The target was a replication protein from Lysinibacillus composti, possibly a single domain of it.

Target sequence: MSTNQPKKTITLAPPEELWNFNLLIKDPNAMAFYPSVAERIGLNEAILLTKLEFLLNESTVEVEGYKWVRKTYAEWKKVLPMWSEDMFKRILLKLEKEGFIIATTDYNKVLFDNTKWYRINYDKVEEAFY

The binding site centred on a target loop from Lys109 to Thr115, in which Val110, Leu111 and Phe112 form a hydrophobic stretch between polar ends. Arg70, on a strand, and Thr72, in a loop, lay nearby. The binder was an 81-residue minibinder of three helices.

Starting design: DNEELFEEYMDDMFEYLEQYEDASVDELEELLELVEASLEELEKDYKKSKDKKEKEELKILIEVTEIMIDIVEEMIEEKSQ

Structure prediction before any mutation:
């Protein structure tokens, strides 16, 4: 287990949580965030963007060639319980207004379902941070 | 749970219908067609689904959609007087 000897084609080191070997606490939900994003947009926005990226990588929901994450604010609170639903609303709307995420209700099955589907706008991220 | 989800969808449905408060019969008939098409797709998805949790949610959506159809039909009848 403990050997971090990646091969040339990069079978990366053991799961990324192990690169945090001296964690103050053992929290399986510990996560990183991008300080450059925090500086540009806001700390909460950077944290949410990182979590959304993680969720998108695990998502099997694909519509129109993109992966999406579908969540109500209550469902977001289950993922990041330190924030209120109102905080999620403000953070997600700011990310959308700044162009870093795309949000839509267009793929819901019924007219009255207001649940939003989210993805990262990678073109905007590249423009802003590369 | 299912009861909370049903009530949440009912609230959303009534909120959606607020925009049709002053709608014409023609607009209500167009809405009815859309809601009926949604019901048909929900029923198709329900029969196709093999996931118990998905089927429970679809059943709730079907129930709310059937109620919505009844409400829109009543609205049409009232405005056709």
């Amino acid at each position: 287990m403990s050997t971090n000897q990646p091969k040339k084609t990069i079978t990366l080191a053991p799961p990324e949580e192990l690169w945090n070997f001296n964690l103050l606490i053992k929290d399986p939900n510990a996560m990183a965030f991008y300080p450059s994003v925090a500086e540009r947009i806001g700390l909460n926005e950077a944290i949410l963007l990182t979590k959304l990226e993680f969720l998108l990588n695990e998502s099997t929901v694909e519509v129109e060639g993109y992966k999406w994450v579908r969540k109500t604010y209550a469902e977001w609170k289950k993922v990041l319980p330190m924030w209120s639903e109102d905080m999620f609303k403000r953070i997600l709307l700011k990310l959308e207004k700044e162009g870093f995420i795309i949000a839509t209700t267009d793929y819901n099955k019924v007219l009255f379902d207001n649940t939003k589907w989210y993805r990262i706008n990678y073109d905007k991220v590249e423009e802003a941070f590369y | 749970d299912n009861e909370e989800l049903f009530e949440e969808y009912m609230d959303d449905m009534f909120e959606y219908l607020e925009q049709y408060e002053d709608a014409s019969v023609d607009e209500l008939e167009e809405l009815l067609e859309l809601v009926e098409a949604s019901l048909e797709e929900l029923e198709k998805d329900y029969k196709k689904s093999k996931d118990k949790k998905e089927k429970e949610e679809l059943k709730i959506l079907i129930e709310v959609t059937e109620i919505m159809i009844d409400i829109v039909e009543e609205m049409i009848e009232e405005k056709s007087q």

All structures and binding outcomes described here were computed, and none was measured. Each trial edited the baseline, meaning the best design up to that point. Edited positions always belong to the binder.

Trial 1 made Leu31Glu/Asp45Lys in helix 2. Leu31 had grazed the target's Leu111, and Asp45 had formed a salt bridge with the target's Lys109. With these edits, predicted binding came out weaker than for the baseline, and no reliable bound arrangement emerged. Lys45 would face a like charge and Glu31 would bring a charge near a hydrophobic side chain, so either could have been responsible.

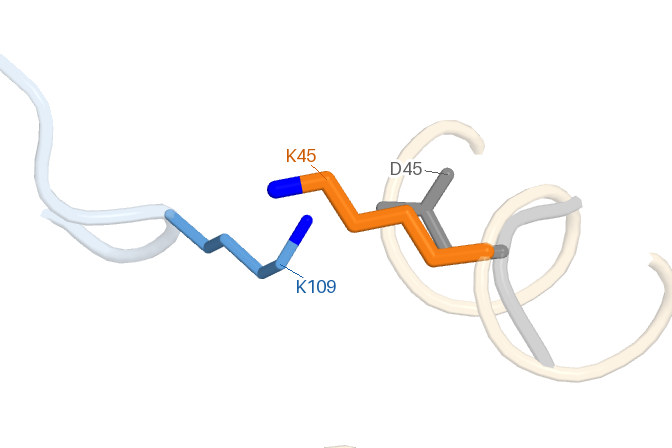
Asp45Lys, with the variant laid onto the earlier design's pose, showing the old side chain in gray, the new one in orange and the target's Lys109 in blue. These views use one predicted model apiece and draw its polar contacts as dashes; the description keeps to bonds found in a majority of the models.

Trial 2 made Leu61Trp in helix 3, where the leucine had rested against the target's Val110 and Phe112. In the presence of tryptophan, modelled binding appeared diminished, and the binder could not be placed with confidence. The large, rigid indole probably did not fit a space suited to leucine.

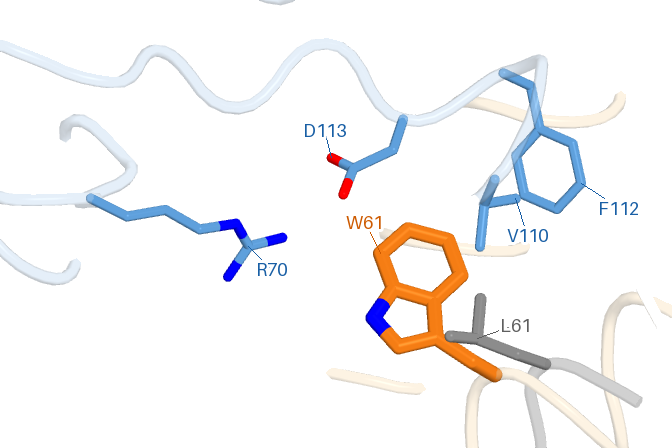
Leu61Trp with the target's Arg70, Val110, Phe112 and Asp113.

Trial 3 made Tyr16Phe in helix 1, where the tyrosine had lain against the target's Leu111 and Phe112. By the model's reckoning, the variant was about as good a binder as the baseline. Phenylalanine kept both contacts, suggesting that the ring did the work and the hydroxyl added little. This edit, like every later one that only tied, was not carried forward.

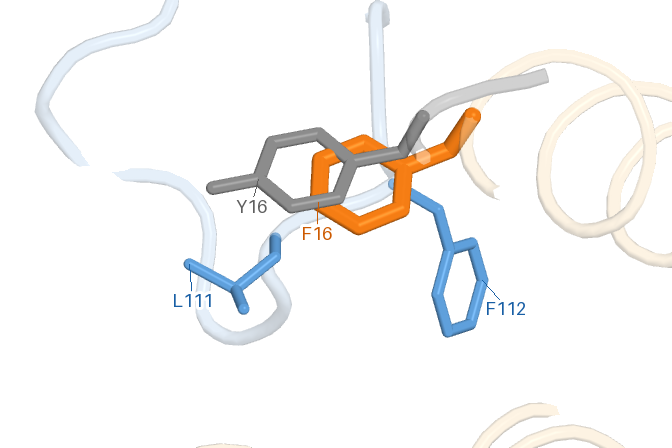
Tyr16Phe with the target's Leu111 and Phe112.

Trial 4 made Met13Val/Glu18Asp in helix 1. Met13 had touched the target's Phe112, while Glu18 had no lasting contact with the target. The pair was predicted to be neutral for binding. Val13 still reached Phe112 and Asp18 stayed clear of the interface, so a shorter hydrophobic side chain seemed sufficient at position 13.

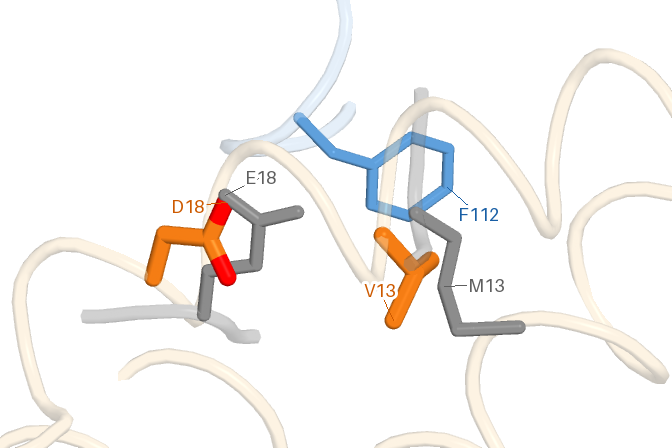
Met13Val/Glu18Asp with the target's Phe112.

Trial 5 made Asp1Ser at the binder's amino terminus, which had not engaged the target. With this edit, computed binding came out about equal to that of the baseline. Serine made no steady contact either, and the lost charge was presumably too remote to matter.

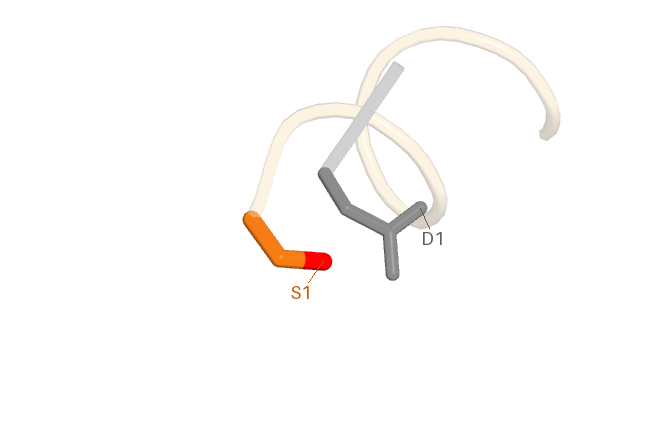
Asp1Ser, with no target residue close enough to be drawn.

Trial 6 made Leu31Ile, at the helix 2 position that had brushed the target's Leu111. In its presence, predicted binding appeared unaffected. Isoleucine lost that light contact, while the binder's Ser38 gained a hydrogen bond to the backbone of the target's Lys109. The position apparently tolerated a different hydrophobic shape.

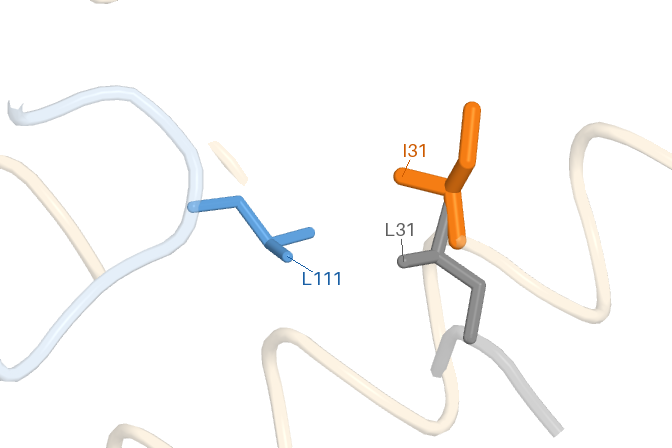
Leu31Ile with the target's Leu111.

Trial 7 made Leu31Arg, replacing the same leucine at the edge of the target's Leu111. By the model's reckoning, this variant was a weaker binder than the baseline, with no dependable pose. Since isoleucine had given up the contact without penalty, the likelier cause was a long, charged side chain in hydrophobic surroundings, perhaps disturbing the binder's own packing.

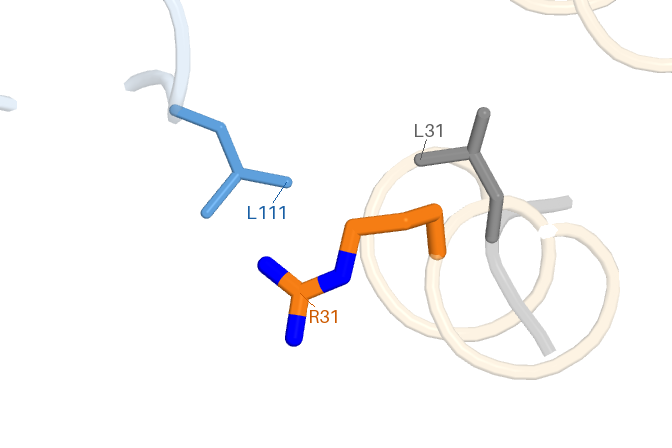
Leu31Arg with the target's Leu111.

Trial 8 made Leu34Met/Asp45Phe in helix 2. Leu34 had lightly touched the target's Leu111, and Asp45 had paired with the target's Lys109. The combination was predicted to be detrimental to binding, and the modelled complex was too uncertain to show new contacts. Phenylalanine cannot form a salt bridge, but its effect could not be separated from that of Met34.

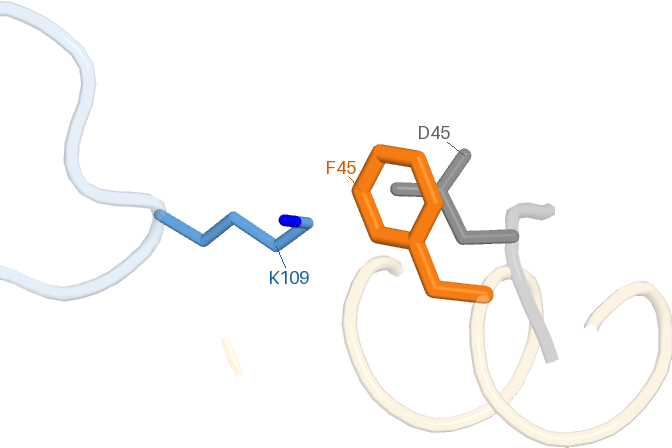
Asp45Phe with the target's Lys109.

Trial 9 made Val35Ile in helix 2, where the valine had only just reached the target's Leu111. With isoleucine, modelled binding came out level with the baseline. The contact remained marginal, so the extra carbon apparently buried little more of the target.

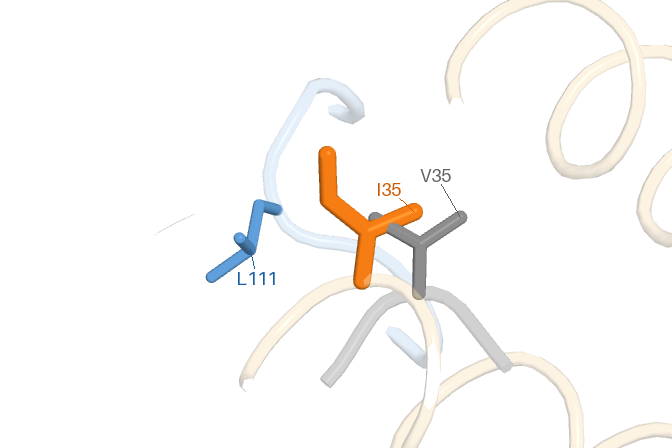
Val35Ile with the target's Leu111.

Trial 10 made Glu18Asp/Leu42Val. Glu18 had been away from the interface, whereas Leu42, in helix 2, had nestled against the target's Lys109 and Val110. In the presence of both edits, computed binding appeared diminished, and no convincing pose was found. Glu18Asp had been part of a neutral pair in trial 4, which pointed toward Leu42Val.

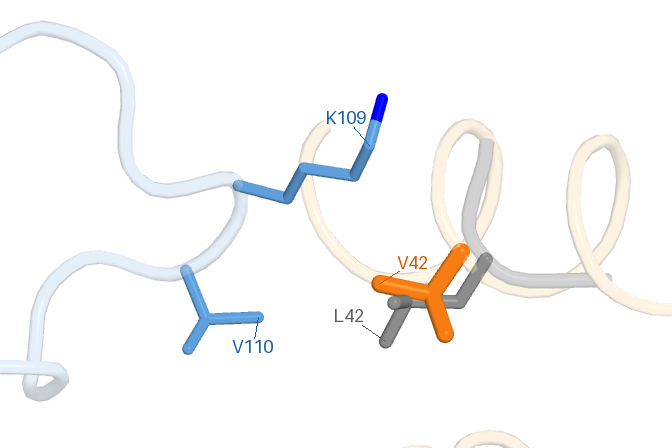
Leu42Val with the target's Lys109 and Val110.

Trial 11 made Leu42Val alone, shortening the side chain that had met the target's Lys109 and Val110. By the model's reckoning, the variant was a weaker binder than the baseline, and its placement was again uncertain. This edit was therefore enough to account for the previous result. Valine was probably too short to cover Val110 and the hydrocarbon stem of the lysine.

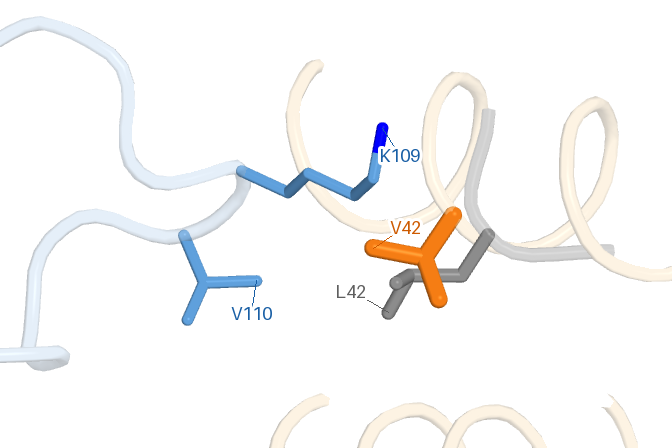
Leu42Val with the target's Lys109 and Val110.

Trial 12 made Asp45Met, removing the carboxylate that had paired with the target's Lys109. The edit was predicted to be detrimental to binding and left no well-defined complex. Unlike the earlier changes here, it stood alone. Lysine, phenylalanine and methionine all lack a negative charge, so loss of the salt bridge was an explanation that fitted all three variants.

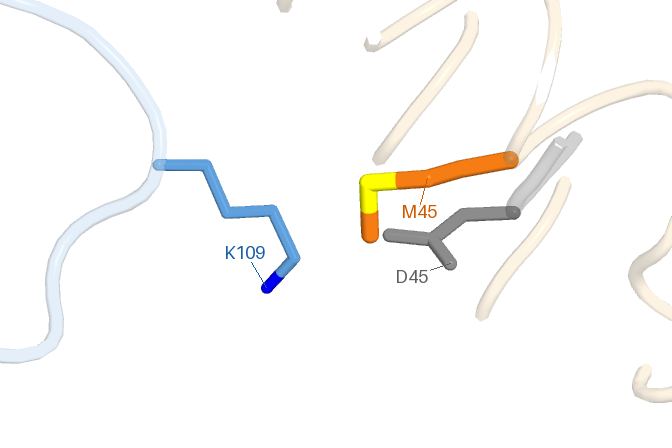
Asp45Met with the target's Lys109.

Trial 13 made Glu8Tyr in helix 1, where the glutamate had held no steady contact with the target. With tyrosine, predicted binding came out far stronger than for the baseline. The ring settled against the target's Thr72, and the residue formed a hydrogen bond to the target's Thr115. The binder's Asp12 also gained a hydrogen bond to the backbone of the target's Asn114. Tyrosine offers both a broad packing surface and a polar tip, which probably let it extend the interface onto these threonines. The variant became the baseline.

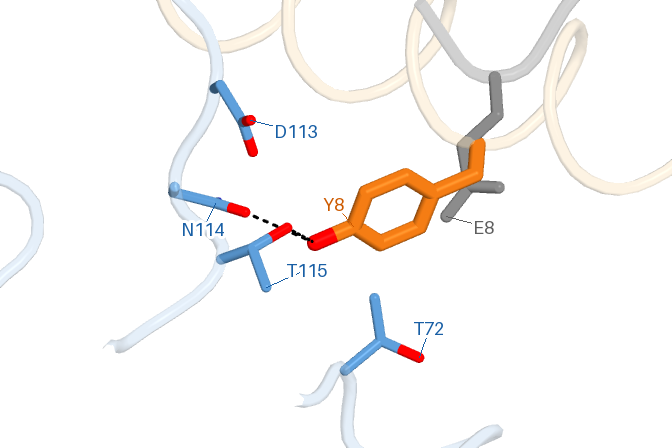
Glu8Tyr with the target's Thr72, Asp113, Asn114 and Thr115.

Trial 14 made Asp12Asn/Thr65Ser. Asp12 had lain against the target's Phe112 and Asn114 and bonded to the Asn114 backbone, but it also sat close to the like charge of the target's Asp113. Thr65, in helix 3, had skimmed the target's Val110 and Phe112. In the presence of the pair, modelled binding appeared enhanced. Asn12 kept the packing and a hydrogen bond to Asn114, while Ser65 remained in slight contact. Relief of charge repulsion was a plausible reason, although neither edit was tried alone. Both were carried forward.

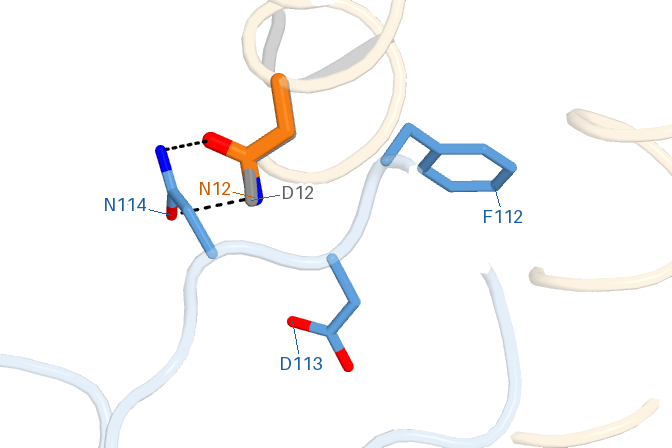
Asp12Asn with the target's Phe112, Asp113 and Asn114.

Trial 15 made Asn12Pro, replacing the amide that had contacted the target's Phe112 and bonded to its Asn114. By the model's reckoning, the variant was a weaker binder than the baseline. Proline scarcely reached either residue. The binder's Tyr8 also lost a hydrogen bond to Asn114, and its Tyr16 came away from Phe112. Proline has no polar side chain and lacks the backbone NH that a helix needs, so it probably both removed a bond and distorted helix 1.

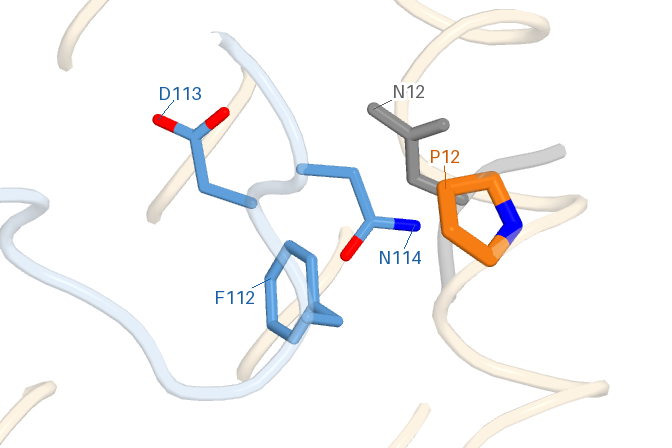
Asn12Pro with the target's Phe112, Asp113 and Asn114.

Trial 16 made Ser38Asp in helix 2, where the serine had been in glancing contact with the target's Lys109 and Val110. The edit was predicted to be beneficial for binding. Aspartate pressed against Val110 and formed a hydrogen bond to the backbone of the target's Leu111. A carboxylate is a good acceptor for an exposed backbone NH in a loop, and this gain apparently outweighed the loss of the bond between the binder's Tyr8 and the target's Asn114. The variant became the baseline.

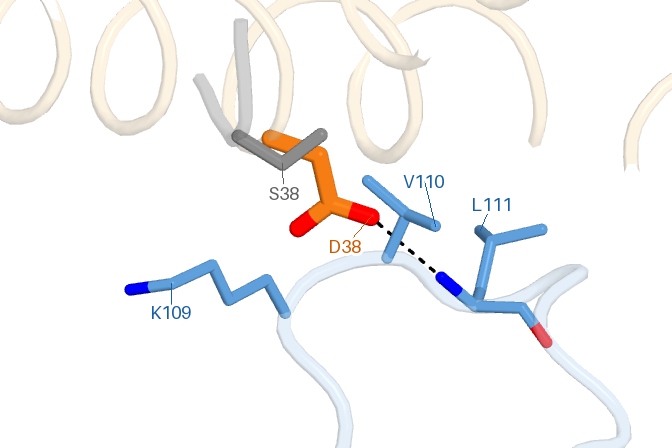
Ser38Asp with the target's Lys109, Val110 and Leu111.

Trial 17 made Tyr9Pro in helix 1. The tyrosine had formed a hydrogen bond with the target's Arg70 and lain against its Phe112 and Asp113. With proline, computed binding came out far weaker than for the baseline. Pro9 only grazed Phe112, and the binder shifted on the target. Its Tyr8 lost Thr72 and Thr115, and its Asn12 lost Phe112. New contacts from the binder's Leu5 to Phe112 and Asp113, and from its Leu61 to Val110, did not compensate. Both the missing ring and a disrupted helix probably contributed.

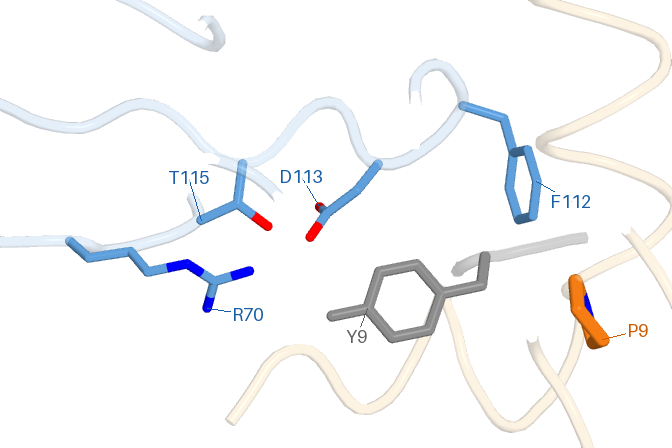
Tyr9Pro with the target's Arg70, Phe112, Asp113 and Thr115.

Trial 18 made Leu42Ile, at the helix 2 position that had covered the target's Lys109 and Val110. In its presence, predicted binding appeared unaffected. Isoleucine retained both contacts. It is branched like valine but as large as leucine, which suggested that size had been the problem with Leu42Val, although the baseline had since changed.

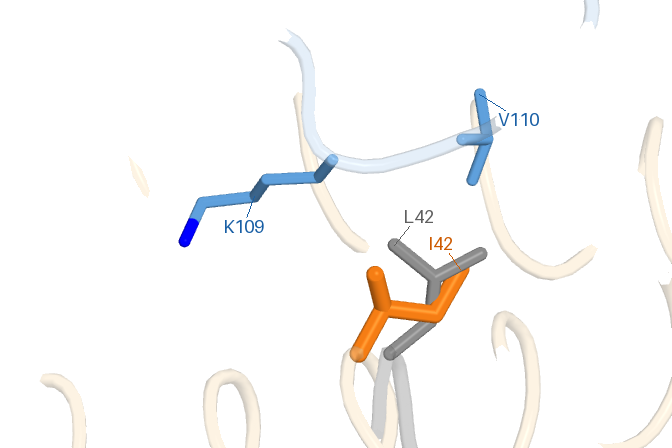
Leu42Ile with the target's Lys109 and Val110.

Trial 19 made Ser65Met in helix 3, where the serine had been at the fringe of the target's Val110 and Phe112. By the model's reckoning, the variant was a weaker binder than the baseline. Methionine packed against both residues, and the binder's Leu61 gained contact with Val110. However, the binder's Glu15 lost a hydrogen bond to the target's Asn114, and its Leu34 came away from the target's Leu111. The longer side chain may have displaced the loop, so that closer packing in one place cost contacts elsewhere.

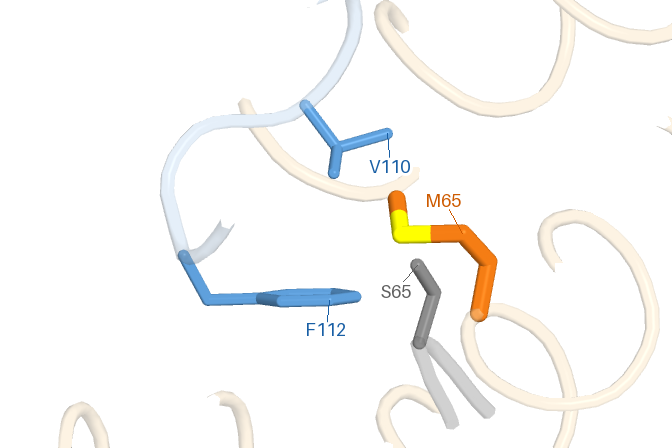
Ser65Met with the target's Val110 and Phe112.

The best design overall was that of trial 16, which carried Glu8Tyr/Asp12Asn/Ser38Asp/Thr65Ser. It was predicted to bind far better than the starting design, and its interface was modelled with confidence.

Final design: DNEELFEYYMDNMFEYLEQYEDASVDELEELLELVEADLEELEKDYKKSKDKKEKEELKILIEVSEIMIDIVEEMIEEKSQ

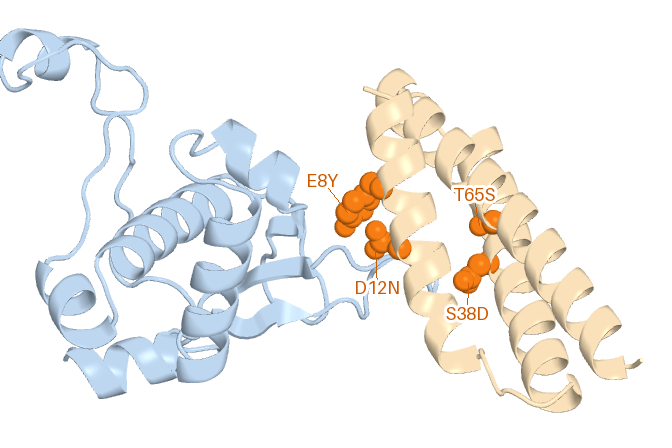
The whole final complex, with the target in pale blue, the binder in pale orange and the side chains that differ from the start as orange spheres.

For this target, the predictions favored a hydrophobic cradle for the loop, with polar partners along its edges. The target's Phe112 was surrounded by the binder's Tyr9, Asn12, Met13, Tyr16, Leu61, Val64 and Met68, and its Leu111 by Tyr16, Leu31 and Leu34. Phenylalanine also served at position 16, and valine appeared adequate at 13. Around the target's Lys109 and Val110, the predictions favored leucine or isoleucine at binder position 42 and the salt bridge from Asp45, with Leu58 also lying against the lysine.

The modelled gains came at the edges. The largest came from tyrosine at binder position 8, reaching the target's Thr72 and Thr115, and another came from aspartate at 38, bonding to the Leu111 backbone. The predictions also favored keeping Tyr9 beside the target's Arg70. Neutral asparagine at 12, near the target's Asp113, was favored together with serine at 65, and Asn12 and Glu15 both bonded to the target's Asn114.

The predictions disfavored proline at binder positions 9 and 12, arginine and perhaps any charge at 31, a side chain as short as valine at 42, and loss of the acid at 45. They also disfavored added bulk in helix 3, whether tryptophan at 61 or methionine at 65.